A lysine on one of the target's helices marks this site, lying beside a patch of valines and leucines flanked by arginines. The target is an anti-sigma factor antagonist from Dactylosporangium, and the binder is a nanobody. Nothing here was measured experimentally: structures and binding effects are computational predictions.

Target sequence: MNSDRRSGSGLTITAAAGPGGVVLVASGALDYHSSEHFAAAVNEAFADGAAELVAELSALSYCDSSGVAALVRAHKQAMREGRRFVVRNPDTTLSRVLALTGLDSVLTIEH

Starting nanobody: DVQLQASGGGSVQAGGSLRLSCVASQNTANLMALGWYRQVPGSQRERVALIPHDDSLYAGSVEGRFTISRDNAKNSIYLQMNNLKPEDSAVYYCRAVNGDAYWGQGTQVTVSS

Backbone model:
């Protein structure tokens, strides 16, 4: 994946091979301006046939409501296509939002 | 703090419709998530619908019958409830999440057979 595909969005995504498919390492901000960039990366990974897509968030510095919605959309797409979507290493702030909304019972979250 | 005012409850026969409204004291575009919950006496509140931004999730028991929407120009969210069943009777609460969680006052929905 080209890390400069959406320069100026504040989000950098690097695709790496993982045991079950693809790991998308996200750094910077997942927000209103970058959510389409994240969605495009998810679409590419699933179009390439990944059975599992991991969003690795350990380097993510910011996530707003658009970012949360983007995670929900990726989950819904994985469900529709019989694939697995995993959110890995959300920070303390995002983890709290996921717990308060009950999304931690919907999304697959790993640490 | 976020203040939330819910309204639109009432009594309706099974198969009927109601629309709930919730007005927030903050710009709803700045909230992390908004949702509707319901509670039957003796039970915990359960999530009915959630709208983090422009996408939505529903409890399985209401999917296809209820629609959550938001109108940021009016700082409001709505719950359109169609094909109501007696088991939908509950007090309905809106909720906002913005680092912490905030609840609206409940509005009673009563569906008779």
């Amino acid at each position: 994946m080209n890390s400069d595909r959406r320069s100026g969005s504040g989000l950098t995504i690097t695709a790496a091979a993982g045991p079950g498919g693809v790991v998308l390492v996200a750094s910077g901000a997942l927000d209103y301006h970058s959510s389409e960039h994240f969605a495009a990366a998810v679409n590419e990974a699933f179009a390439d046939g990944a059975a599992e897509l991991v969003a690795e968030l350990s380097a993510l510095s910011y996530c707003d409501s658009s970012g949360v919605a983007a995670l929900v959309r990726a989950h819904k797409q994985a469900m529709r296509e019989g694939r697995r979507f995993v959110v890995r290493n959300p920070d303390t702030t995002l983890s709290r939002v996921l717990a308060l909304t009950g999304l931690d019972s919907v999304l697959t979250i790993e640490h | 703090d976020v203040q939330l005012q819910a309204s639109g409850g009432g009594s309706v026969q099974a198969g009927g419709s109601l629309r709930l409204s919730c007005v927030a004291s903050q710009n709803t575009a700045n909230l992390m998530a908004l949702g509707w919950y319901r509670q039957v006496p003796g039970s915990q509140r359960e999530r009915v619908a959630l709208i983090p931004h422009d996408d939505s999730l529903y409890a399985g028991s209401v999917e296809g019958r209820f629609t959550i929407s938001r109108d940021n120009a009016k700082n409001s969210i709505y719950l359109q409830m169609n094909n109501l069943k007696p088991e939908d009777s509950a007090v309905y609460y809106c909720r906002a999440v913005n680092g912490d969680a905030y609840w609206g006052q409940g509005t009673q929905v009563t569906v008779s057979s």

Numbering runs sequentially along each chain rather than following an antibody scheme. Each variant is built on and compared with the baseline, the best design so far.

## Variant 1: L57K

Q: Should L57K be considered a downgrade from the baseline?

A: Yes, a large predicted downgrade. Leu57, in the binder's CDR2 loop, rests against target Val72 and Lys76; with lysine, no reliable complex emerges. A positive charge probably suits neither the nonpolar valine nor the like-charged lysine.

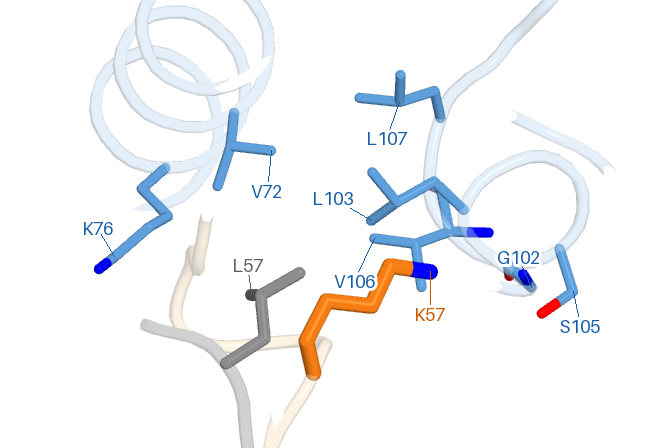
L57K overlaid on the earlier pose, with the old side chain gray, the new one orange and target residues, including Val72 and Lys76, blue. Dashes in these pictures mark polar contacts in a single prediction; the text goes by what most predictions agree on, which may be fewer bonds.

## Variant 2: D100S

Q: Is complex formation favoured or disfavoured by D100S?

A: Neither; predicted binding is about the same, and the baseline stays. CDR3's Asp100 forms a salt bridge with target Arg96, whereas serine only grazes target Arg96 and Leu100. That bridge appears dispensable.

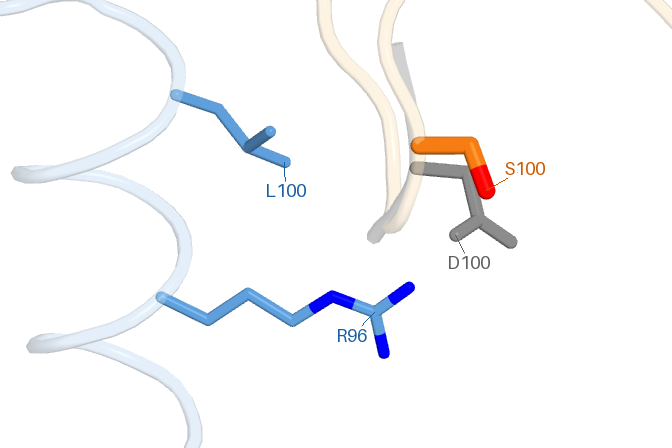
D100S beside target Arg96 and Leu100.

## Variant 3: P52V

Q: Can P52V out-bind the baseline?

A: Yes, it is predicted to, and it becomes the baseline. In CDR2, valine lies against target Val68 and Ala69, as proline does. Binder Ala33 gains contact with target Thr101, while losses include binder Asp54's salt bridge to target Arg73. Valine may fit this nonpolar surface better or relax the loop, but the contacts offer no clear explanation.

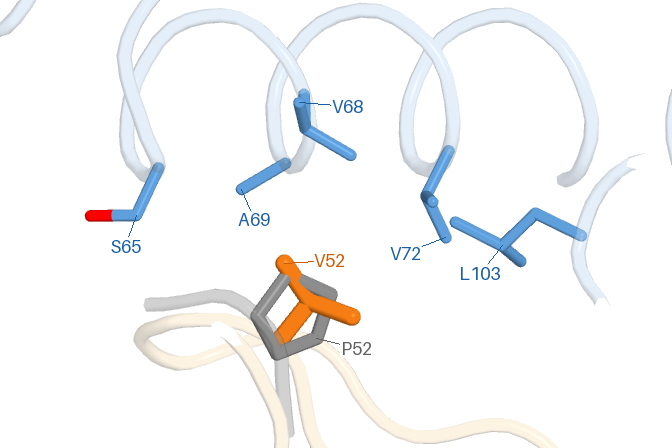
P52V near target Ser65, Val68 and Ala69.

## Variant 4: M32L

Q: Is M32L worse at binding than the baseline?

A: Yes, it is predicted to be worse. CDR1's Met32 lies across target Asp64, Ser65 and Val97. Leucine gives up target Asp64 and picks up Thr101, suggesting that a branched side chain cannot match methionine's flexible reach.

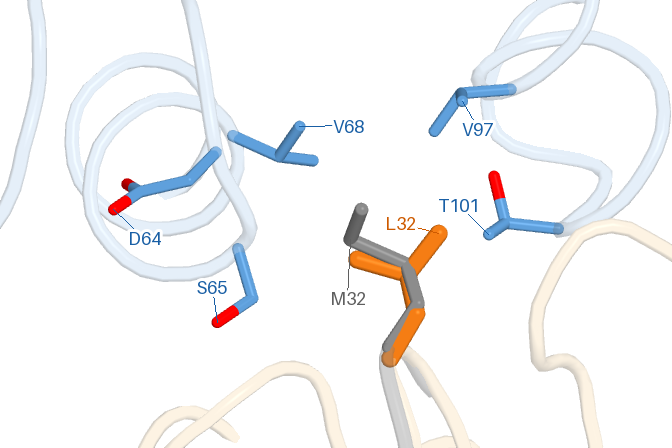
M32L among target Asp64, Ser65, Val97 and Thr101.

## Variant 5: V97L

Q: If I introduce V97L, does binding go down?

A: Yes, predicted binding drops sharply. The binder's Val97, in CDR3, nestles against target Leu100 and Thr101, and the leucine variant finds no dependable placement. Both side chains are hydrophobic, so size or shape is the likely problem.

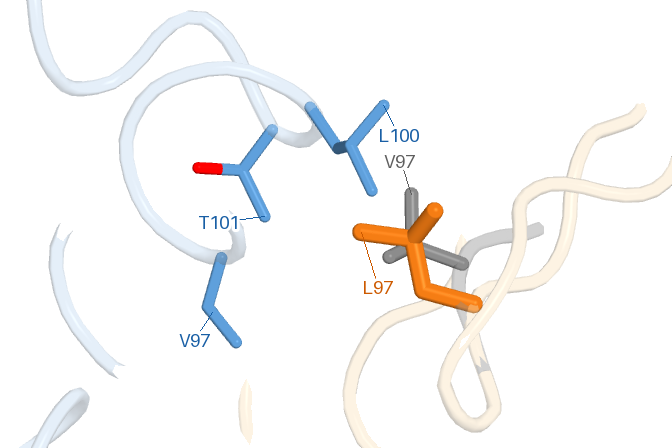
The binder's V97L with target Val97, Leu100 and Thr101.

## Variant 6: H53A and G99D

Q: Is binding gained or reduced with H53A and G99D?

A: Gained, in the prediction, and both enter the baseline. In CDR2, alanine brushes target Ser65, Ser66 and Ala69 as lightly as histidine does. In CDR3, aspartate keeps glycine's backbone hydrogen bond to target Arg96. Binder Asp55 loses a salt bridge to target Arg73. These contacts do not explain the gain, and neither substitution can be credited alone.

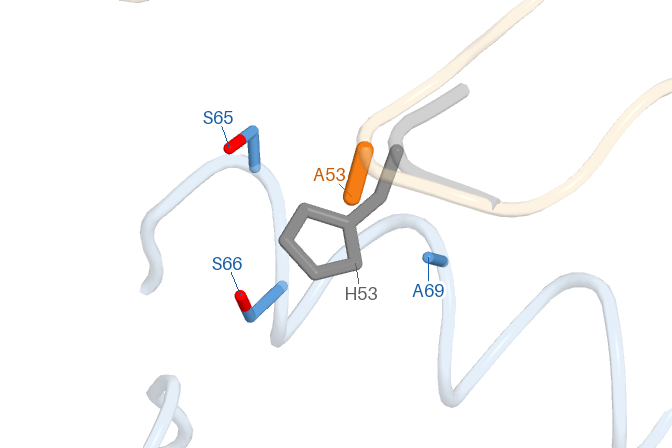
H53A beside target Ser65, Ser66 and Ala69.

## Variant 7: M32N and D100E

Q: Does M32N with D100E count as a downgrade?

A: Yes, a large one is predicted. Asparagine only skims target Ser65 and Val97, where methionine sits snugly, and glutamate loses aspartate's bridge to target Arg96. A short polar residue seems a poor replacement for methionine, although this pair alone cannot separate the effects.

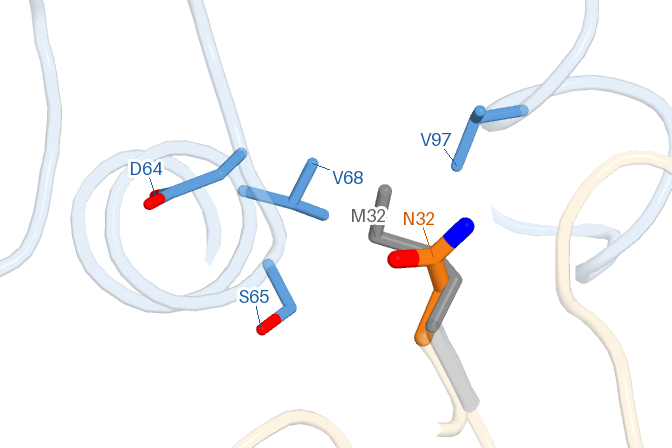
M32N near target Asp64, Ser65 and Val97.

## Variant 8: S56N and L57S

Q: Do S56N and L57S favour or disfavour the complex?

A: They are predicted to disfavour it. At CDR2 position 56, asparagine preserves the backbone hydrogen bond to target Lys76. Binder Ser57 hydrogen-bonds to that lysine but gives up leucine's packing against it and target Val72. The polar contact probably fails to repay the lost hydrophobic one.

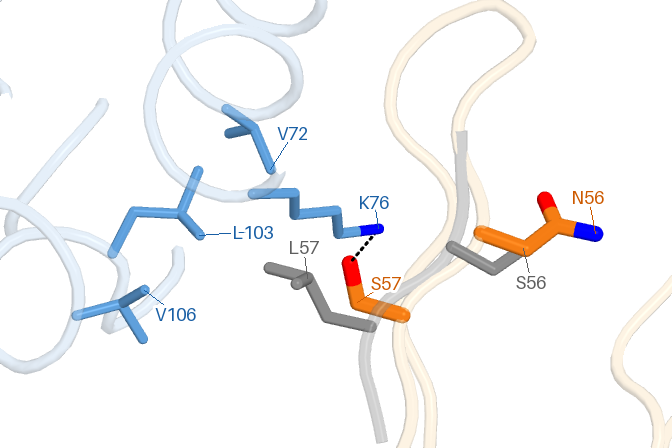
S56N and L57S beside target Val72 and Lys76.

## Variant 9: M32L

Q: Can M32L out-bind a baseline that now carries Ala53 and Asp99?

A: No, its predicted binding falls short. Leucine retains methionine's contacts with target Ser65 and Val97 but again misses Asp64, supporting the idea that reach matters here.

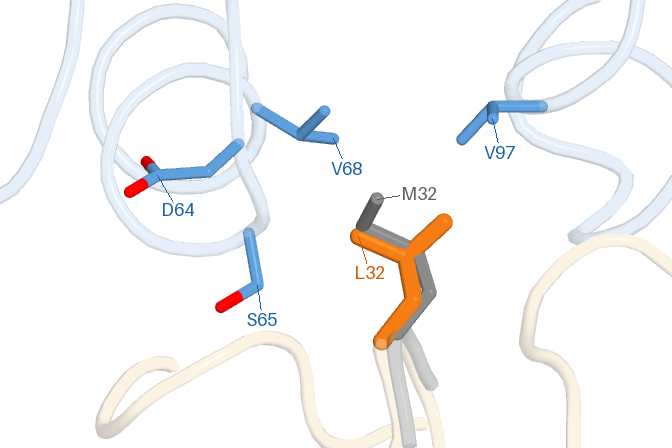
M32L with target Asp64, Ser65, Val68 and Val97.

## Variant 10: D100E

Q: Does D100E alone bind worse than the baseline?

A: No, it is predicted to be roughly equivalent, and Asp100 stays. The salt bridge gives way to glancing contact with target Arg96 and Leu100, again at no evident cost. This points to M32N as the main liability in variant 7.

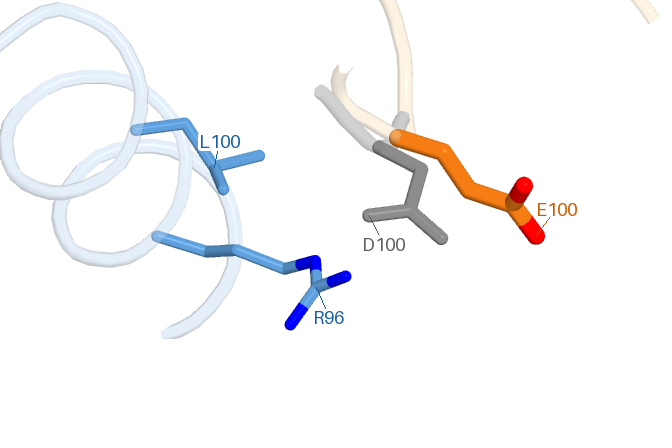
D100E beside target Arg96 and Leu100.

## Variant 11: L57F and D99E

Q: So if I introduce L57F and D99E, does binding go down?

A: Yes, modelled binding falls steeply. Phenylalanine still meets target Val72 and Lys76, and glutamate keeps the backbone bond to target Arg96. Binder Asp55, however, switches its salt bridge from target Lys76 to Arg73. The bulky ring may disturb its surroundings, though neither substitution is tested alone.

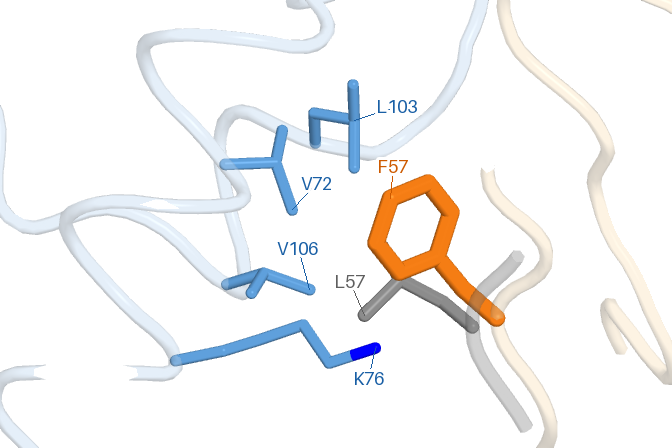
L57F among target Val72, Lys76, Leu103 and Val106.

## Variant 12: D55E and D99S

Q: Is binding gained or reduced with D55E and D99S?

A: A gain is predicted, and both join the baseline. CDR2's Asp55 touches target Arg73 and bridges to Lys76. The longer glutamate bridges to both and also lies against target Ala69 and Val72. Binder Ser99 keeps the backbone bond to target Arg96, and binder Asp54 regains its bridge to target Arg73. Glutamate's reach is a plausible cause, but serine may contribute.

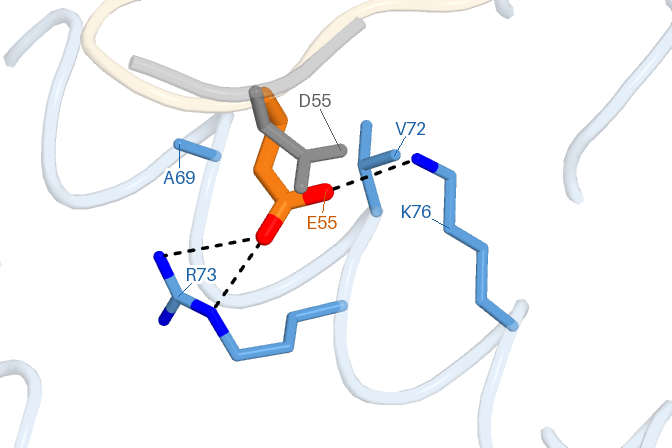
D55E with target Ala69, Val72, Arg73 and Lys76.

## Variant 13: S99A and D100P

Q: Should we regard S99A with D100P as a downgrade?

A: Yes, a severe one by computation. Neither position holds a lasting target contact, so the backbone bond and salt bridge to target Arg96 both vanish. Since the bridge seems expendable, proline may be bending CDR3 away.

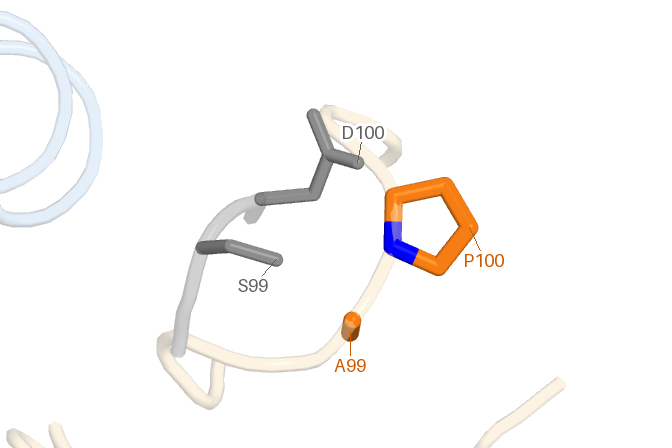
S99A and D100P, with the earlier binder overlaid on the new pose.

## Variant 14: L57R and V97P

Q: Is complex formation favoured or disfavoured by L57R with V97P?

A: Strongly disfavoured in the prediction, with no trustworthy arrangement to inspect. Arginine puts positive charge where leucine meets target Val72 and Lys76, while proline constrains the backbone where valine meets target Leu100 and Thr101. Either could be responsible.

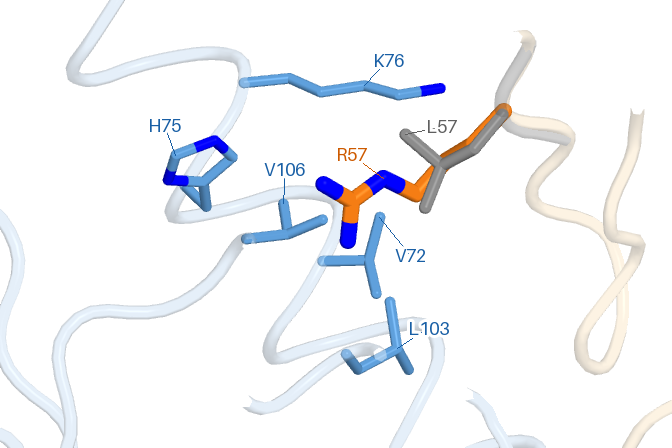
L57R overlaid on the earlier pose, near target Val72, His75 and Lys76.

## Variant 15: A33P and L50K

Q: Can A33P with L50K out-bind the baseline?

A: No, it is expected to fall far short, and its placement is uncertain. In the baseline, CDR1's Ala33 grazes target Thr101, and CDR2's Leu50 covers target Thr101 and Leu103. Lysine may bury a charge there, and proline may distort CDR1.

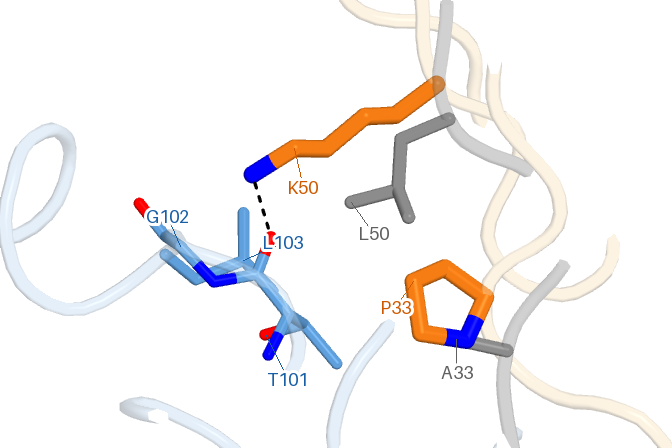
A33P and L50K near target Thr101, Gly102 and Leu103.

## Variant 16: L50G and S99G

Q: Is L50G with S99G worse at binding than the baseline?

A: Yes, it is predicted to be much worse. Binder Gly50 loses leucine's hold on target Thr101 and Leu103, and binder Val52 takes up those contacts at the expense of target Ser65 and Val68. Binder Gly99 loses the backbone bond to target Arg96. Glycine makes that bond in the starting design, so the missing leucine is the likelier cause.

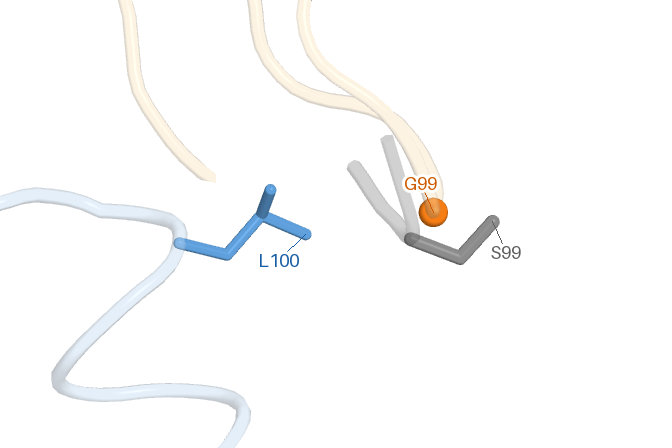
S99G near target Leu100, with the earlier binder overlaid on the new pose.

## What this target wants

The best design is variant 12, carrying P52V, H53A, D55E and G99S relative to the start. It is predicted to bind far better than the starting nanobody, with a confidently modelled interface.

Final nanobody: DVQLQASGGGSVQAGGSLRLSCVASQNTANLMALGWYRQVPGSQRERVALIVADESLYAGSVEGRFTISRDNAKNSIYLQMNNLKPEDSAVYYCRAVNSDAYWGQGTQVTVSS

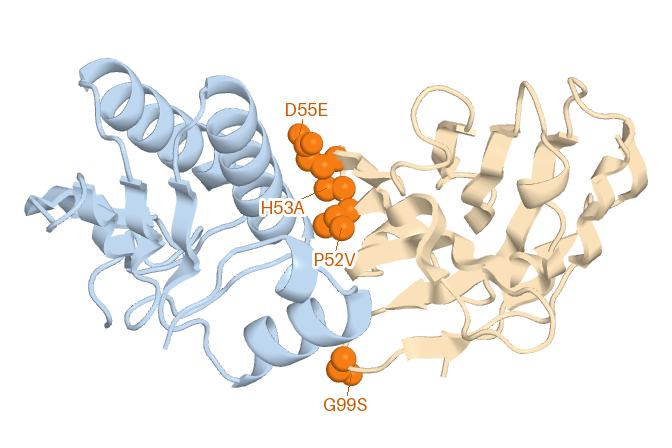
The final complex, with the target pale blue, the binder pale orange and side chains that differ from the start as orange spheres.

The predictions favour closely fitted hydrophobic side chains on the binder: flexible methionine at 32, leucine at 50 and 57, and valine at 52 and 97. Beside them, binder Asp54 and the longer Glu55 complement the positive patch of target Arg73 and Lys76, while binder Arg47 and Arg95 hydrogen-bond to the target's backbone from Leu100 to Gly102.

Small residues suffice at binder positions 53 and 99, the latter bonding through the backbone, and position 100 tolerates serine or glutamate. The predictions argue against lysine at 57, leucine at 97 and shorter side chains at 32. Less directly, paired substitutions warn against other polar or bulky residues at 57, lysine or glycine at 50, and proline at 33, 97 or 100.